User: How can a small helical binder grip a site that mixes greasy side chains with charged groups and exposed backbone? The target is a JAB domain-containing protein from Chloroflexota.

Target sequence: MPILMLRRRQELGGSGRPVRSAFHGTPRGCESRSEQLERNELHMEVSLSRHPIPYQLPLGSDGYERIVADGTIASKQLLVFLSHDVYDFIRAQSREYAPQEIGGVLLGQYCIDNDTKFVIVPTAVACDLGSATPVSIQFPPEFWQQVEEVHTSEFPGLLRIGPYHSHPGYGVNPSGTDHATILGAFSKPHHISLIYDPHADQIGYTCWDDGALKPPSGCFVYEHREPEDLVKQLMDARPD

Starting binder: SEEEDKKIFEELKKELLEEANKLIKIVRDNPDISQKEKNKLGKELRKKYQELFKKVPEKHKDDFQVVYLNHLVKIVF

Advisor: It has to cover the greasy parts while giving buried polar groups partners to replace water. In the starting model, the binder's second helix forms salt bridges from Lys43 to target Asp62 and from Arg46 to target Asp113. Its third helix and tail lie along target Leu59, Ile73, Thr116 and Phe220. All structures and outcomes here are computed predictions, not measurements.

User: Does changing the binder's phenylalanine 53 to leucine and valine 66 to lysine make the association less stable?

Advisor: Yes, it is predicted to be much less stable. Phe53 rests against target Asp115, and Val66 against target Ala74 and Ser75. Lysine brings a long, charged chain near target Lys76, which may be unfavorable, but the variant has no reliable pose to check this against.

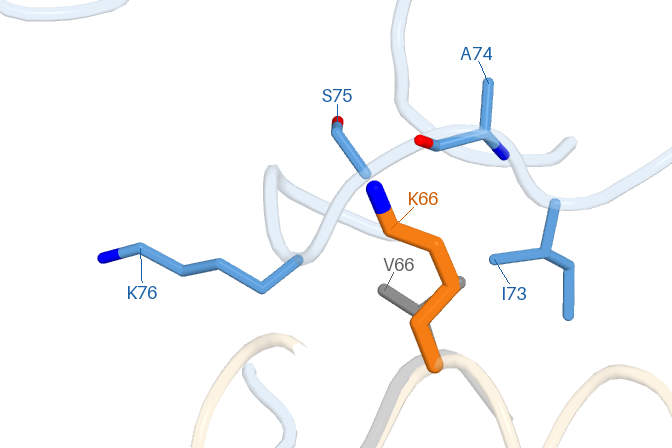
Valine 66 to lysine, overlaid on the earlier pose near target Ala74, Ser75 and Lys76, with the old side chain gray, the new one orange and target residues blue. Dashes in these pictures mark polar contacts in a single prediction; the discussion ignores those that don't recur across predictions.

User: Which way does binding move with glutamine 35 to arginine and leucine 69 to isoleucine?

Advisor: Downward, in the prediction. Arg35 only grazes target Tyr64 and Glu65. On the third helix, Leu69 lies against target Ile73 and Thr116, whereas Ile69 meets target Leu79 and Phe220. Binder Asn70 also loses its hydrogen bond to the target Ile73 backbone, so the altered branching may shift the helix.

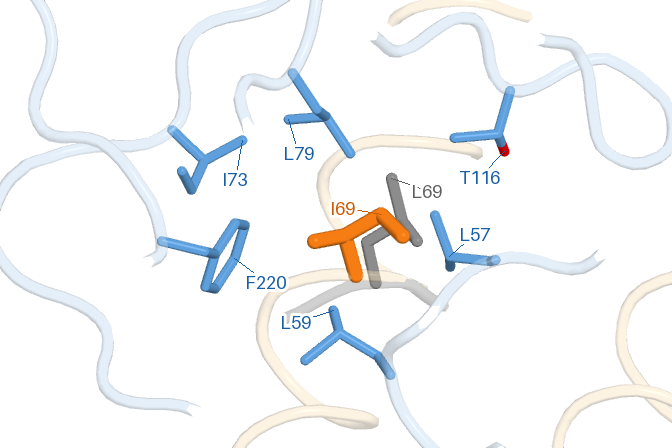
Leucine 69 to isoleucine, with target Ile73, Leu79, Thr116 and Phe220.

User: Is glutamine 50 to asparagine with leucine 72 to tyrosine a gain or a loss?

Advisor: A large predicted loss, with no dependable placement of the binder. Gln50 touches target Asn114, and Leu72 meets target Leu59. The shorter amide might fall short, or the aromatic ring might crowd its neighbors.

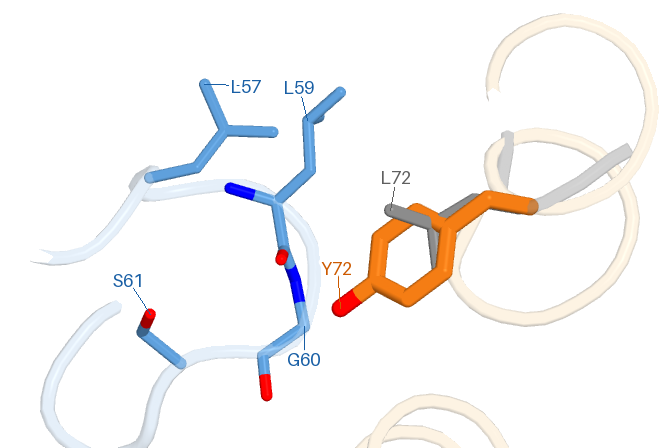
Leucine 72 to tyrosine, overlaid on the earlier pose near target Leu57, Leu59 and Gly60.

User: With asparagine 39 to glutamate and valine 73 to leucine, does the binder hold on differently?

Advisor: Yes, it is expected to lose much of its hold, and its position becomes uncertain. Asn39 sits against target Gly60 and hydrogen-bonds to the target Ser61 backbone. Glutamate cannot donate a hydrogen bond and brings negative charge near target Asp62. Val73 only brushes target Leu59 and Ile73, but its replacement could also contribute.

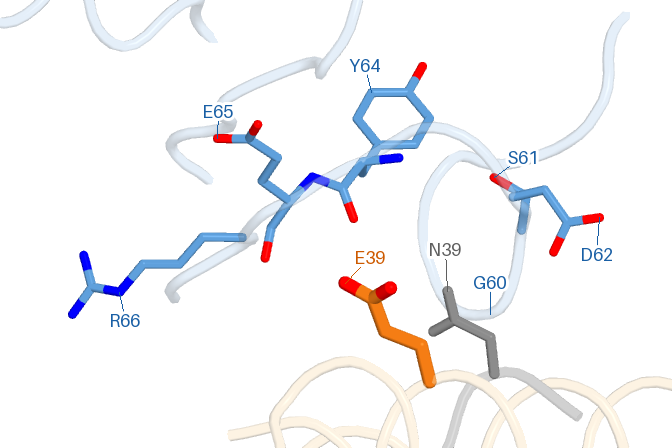
Asparagine 39 to glutamate, with target Gly60, Ser61 and Asp62.

User: Does binding get worse or better with aspartate 62 to threonine and valine 66 to leucine?

Advisor: Much worse, by prediction, and no clear pose emerges. Binder Asp62 lies against target Lys76, so threonine removes a negative charge beside a positive one. Leucine may also be too bulky where Val66 meets target Ala74 and Ser75.

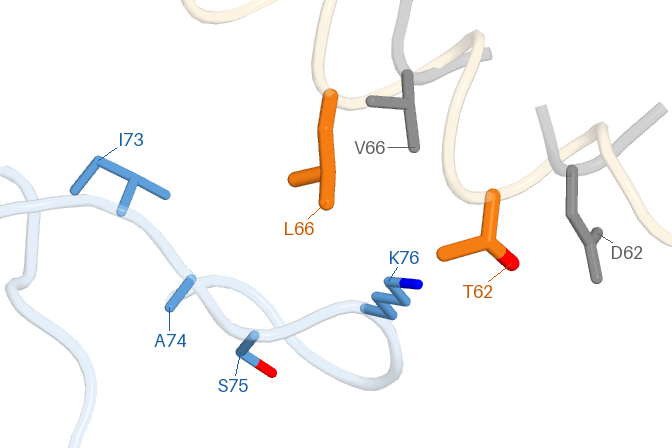
Valine 66 to leucine and aspartate 62 to threonine, with target Ala74, Ser75 and Lys76.

User: Does glutamine 65 to alanine with valine 66 to arginine bind more tightly than the best design so far?

Advisor: No, far less tightly in the model, which finds no convincing arrangement. Alanine cannot make Gln65's hydrogen bond to target Thr116. Arginine again enlarges position 66, suggesting limited room there, although that change always comes with another.

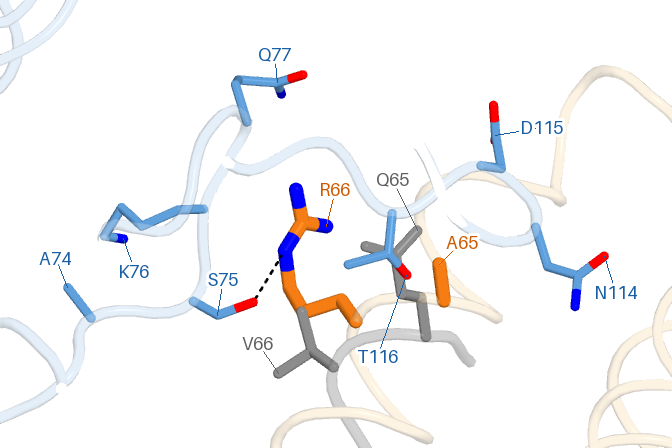
Valine 66 to arginine and glutamine 65 to alanine, with target Ser75, Lys76 and Thr116.

User: Do aspartate 62 to glutamate and glutamine 65 to arginine destabilize the association?

Advisor: No, predicted stability rises greatly, and both changes carry forward. Glu62 keeps the contact with target Lys76, hydrogen-bonds to its backbone and reaches target Ser75. Arg65 gives up glutamine's hydrogen bond but lies across both target Asp115 and Thr116. Extra reach and a positive charge near the aspartate plausibly help, though the credit cannot be divided.

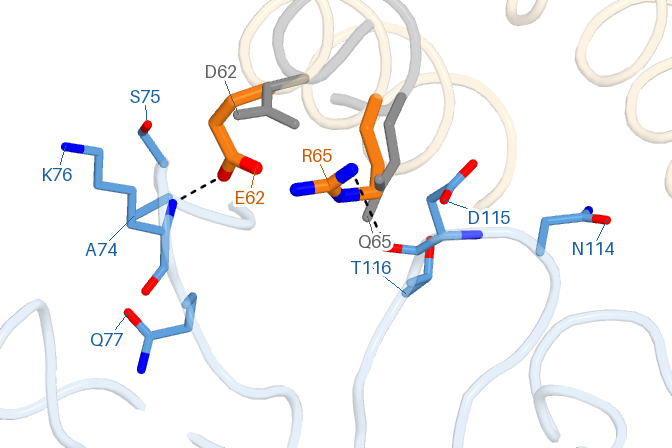
Glutamine 65 to arginine and aspartate 62 to glutamate, with target Ser75, Lys76, Asp115 and Thr116.

User: In which direction do glutamate 62 to asparagine and valine 73 to tryptophan take binding?

Advisor: Sharply downward, as modelled. Asn62 still touches target Lys76 but loses the backbone hydrogen bond and target Ser75. Val73 now rests on target Phe220, and tryptophan adds target Ala69. However, binder Leu69 and Asn70 both leave target Ile73, suggesting that the large ring pushes the helix aside.

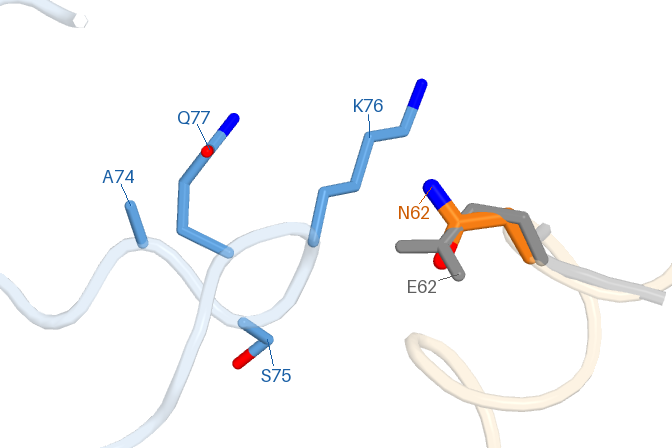
Glutamate 62 to asparagine, with target Ser75 and Lys76.

User: Would lysine 43 to glutamate with arginine 65 to tryptophan be a gain or a loss?

Advisor: A heavy predicted loss, without a trustworthy pose. Glutamate replaces Lys43's salt bridge to target Asp62 with likely repulsion. Tryptophan puts a rigid, neutral ring where Arg65 meets target Asp115 and Thr116. Either could be costly.

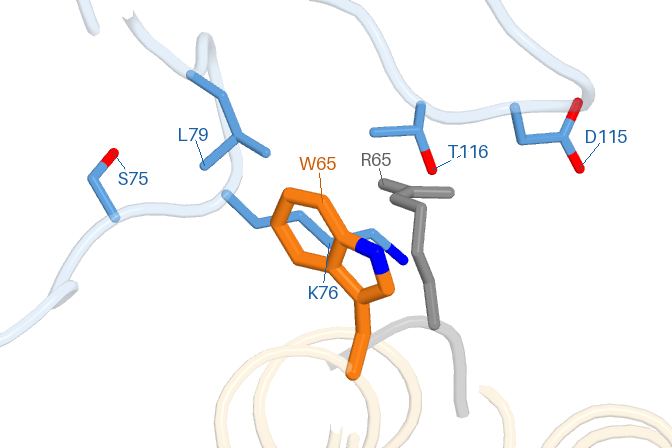
Arginine 65 to tryptophan, with target Asp115 and Thr116.

User: If we swap asparagine 39 to glutamine and glutamate 62 to alanine, does the grip change?

Advisor: Yes, the predicted grip is much weaker and the placement unresolved. In the best design so far, Asn39 hydrogen-bonds to target Asp62 as well as the target Ser61 backbone, and a longer amide may overshoot. Alanine cannot reproduce binder Glu62's bond to the target Lys76 backbone.

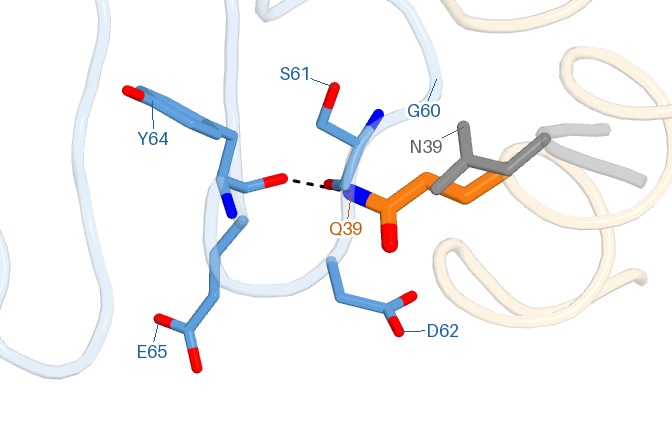
Asparagine 39 to glutamine, with target Gly60, Ser61 and Asp62.

User: Is binding worse or better with arginine 65 to tyrosine and valine 76 to glutamate?

Advisor: The model rates it much worse and cannot settle the binder. Tyrosine removes the positive charge beside target Asp115. Val76 covers target Leu59 and Gly60, a nonpolar patch where a carboxylate would probably shed water without finding a partner.

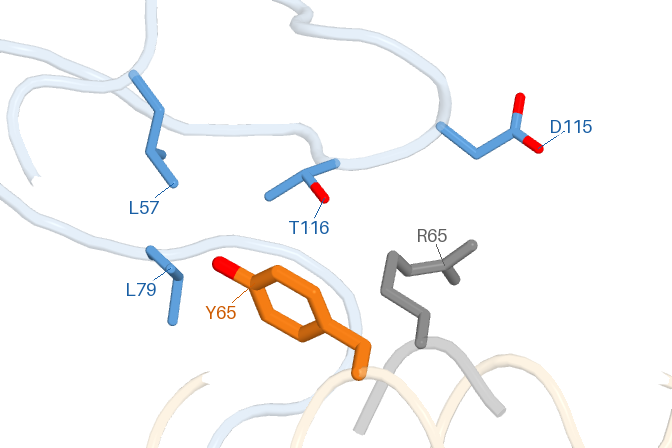
Arginine 65 to tyrosine, with target Asp115 and Thr116.

User: Does arginine 28 to lysine with phenylalanine 77 to methionine bind more tightly than the best design so far?

Advisor: Yes, binding is predicted to tighten, and both changes are kept. Position 28, on the first helix, makes no lasting target contact either way. At the tail, methionine retains phenylalanine's contacts with target Leu59, Ala69 and Phe220, and trades target Ile67 for Val68. A less bulky end may settle more easily, though that change is not isolated.

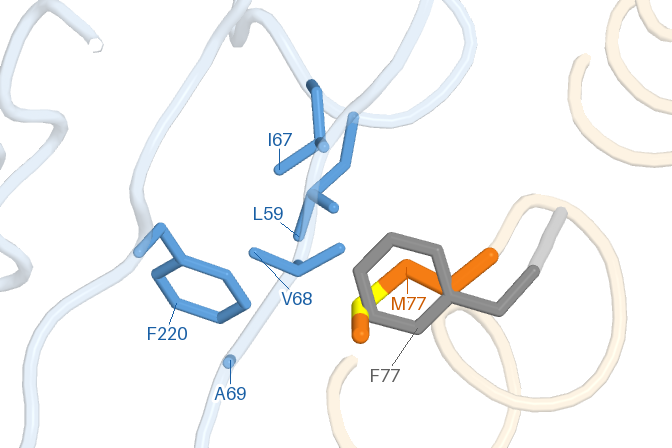
Phenylalanine 77 to methionine, with target Leu59, Ile67, Val68, Ala69 and Phe220.

User: Is the association less stable with leucine 69 to tyrosine and valine 73 to isoleucine?

Advisor: Yes, much less, according to the prediction. Tyr69 leaves target Ile73 and Thr116 for target Leu59, Ser75, Leu79 and Phe220, while binder Ile73 keeps target Leu59 but loses Phe220. Binder Asp63 gains a salt bridge to target Lys76, yet binder Glu62 loses its hydrogen bonds to target Ser75 and Lys76, and Asn70 loses its backbone bond. The new contacts seem to come at the expense of the helix's alignment.

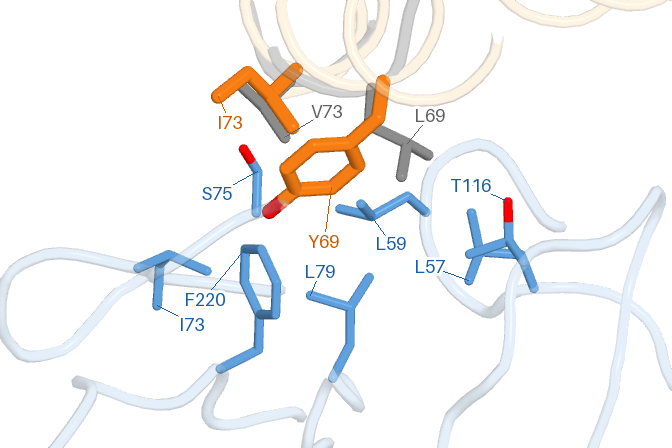
Leucine 69 to tyrosine and valine 73 to isoleucine, with target Leu59, Ile73, Leu79 and Phe220.

User: Where does binding go with arginine 46 to threonine and leucine 69 to threonine?

Advisor: Steeply down, in the model. Thr46 loses the salt bridge to target Asp113 and only skims target Asn114. Thr69 scarcely reaches target Thr116 and leaves target Ile73. The same Glu62 and Asn70 bonds disappear as with Tyr69, so a smaller side chain may also unseat the helix.

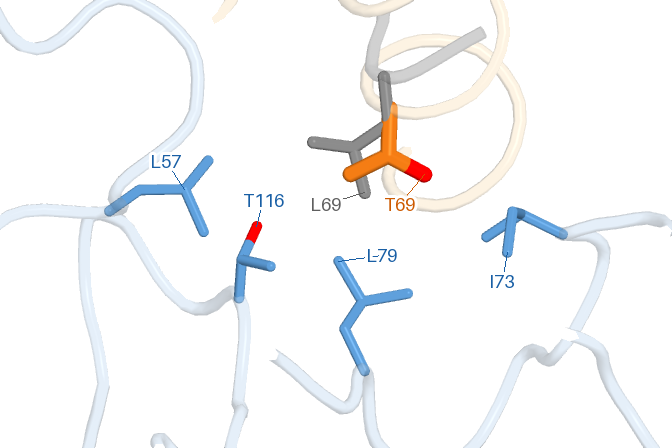
Leucine 69 to threonine, with target Ile73 and Thr116.

User: Do arginine 46 to methionine and leucine 69 to lysine amount to a gain or a loss?

Advisor: A large computed loss, with no credible pose. Methionine is long but lacks the charge to pair with target Asp113. Lysine introduces a charge where leucine sits against greasy target Ile73. Both look chemically mismatched.

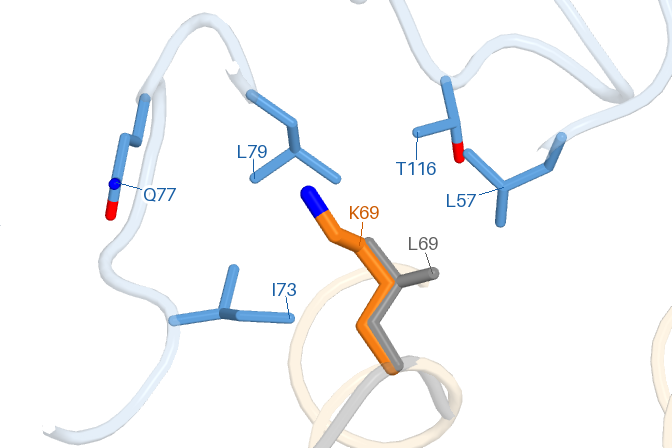
Leucine 69 to lysine, overlaid on the earlier pose near target Ile73, Leu79 and Thr116.

User: Does the binder hold differently with arginine 46 to asparagine and valine 73 to tyrosine?

Advisor: Yes, its predicted hold is far weaker. Asn46 gives up the target Asp113 salt bridge and hardly reaches target Asn114. Tyr73 keeps target Phe220 but trades target Leu59 for Ala69. Binder Tyr49 and Arg65 gain polar bonds to target Asp115, which apparently do not offset that salt bridge and the hydrogen bonds lost from binder Gln50 and Glu62.

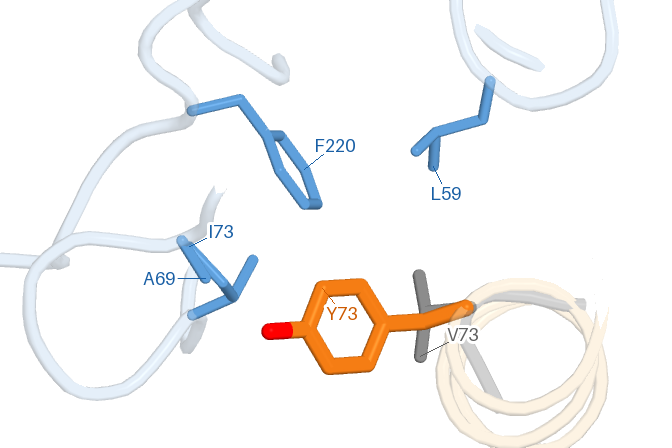
Valine 73 to tyrosine, with target Leu59, Ala69 and Phe220.

User: Do phenylalanine 53 to asparagine and methionine 77 to alanine make binding worse or better?

Advisor: Better, the model predicts, and both carry forward. Asn53 leaves target Asp115, and Ala77 only brushes target Leu59, Ile67 and Ala69, so their own contacts do not explain the gain. Elsewhere, Arg65 hydrogen-bonds to target Thr116, Leu72 meets target Leu59 and Gln35 meets target Glu65, although Gln50 loses its bond to target Asn114. Removing bulk may let the helices settle.

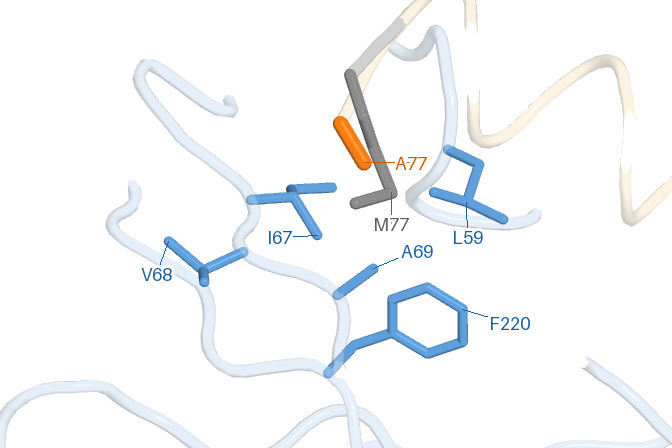
Methionine 77 to alanine, with target Leu59, Ile67 and Ala69.

User: Does arginine 65 to valine with leucine 69 to glycine bind more tightly than the best design so far?

Advisor: No, predicted binding is far looser, with no well-defined pose. Valine cannot make Arg65's hydrogen bond to target Thr116 and is unlikely to reach target Asp115. Glycine removes the side chain covering target Ile73 and Thr116, and tends to weaken helices.

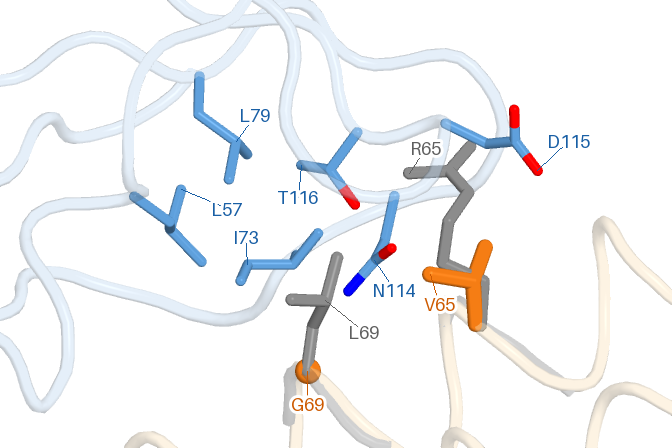
Arginine 65 to valine and leucine 69 to glycine, overlaid on the earlier pose near target Ile73, Asp115 and Thr116.

User: Which design comes out best overall?

Advisor: The one carrying Lys28, Asn53, Glu62, Arg65 and Ala77. It is predicted to bind far better than the start, with a confidently modelled interface.

Its sequence: SEEEDKKIFEELKKELLEEANKLIKIVKDNPDISQKEKNKLGKELRKKYQELNKKVPEKHKEDFRVVYLNHLVKIVA

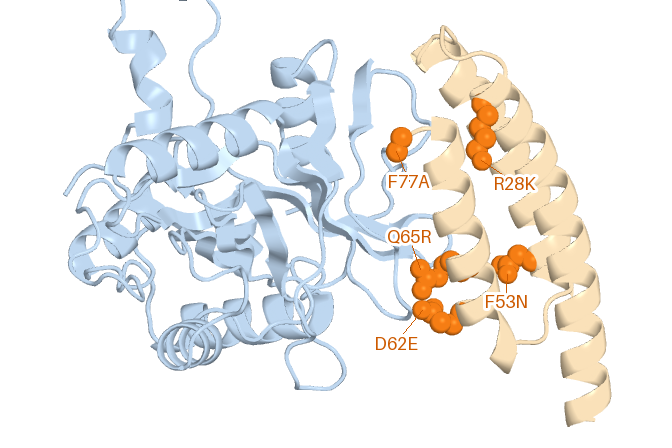
The final complex, with the target pale blue, the binder pale orange and side chains that differ from the start as orange spheres.

User: What does this target want from a binder?

Advisor: Every variant changes two positions, so individual preferences are inferences. On the binder's second helix, the predictions favor a short amide at 39 for the target Ser61 backbone, and positive Lys43 and Arg46 for target Asp62 and Asp113. On the third, they favor Glu62 reaching target Ser75 and Lys76, Arg65 across target Asp115 and Thr116, and Asn70 bonding to the target Ile73 backbone.

For packing, they favor Leu69 against target Ile73, compact valines at 66 and 73, and Leu72 and Val76 over target Leu59. Positions 53 and 77 need no large side chain. The predictions argue against removing the salt bridges, enlarging 66 or 73, placing aromatic rings at 65, reshaping 69 or putting charge on the greasy contacts.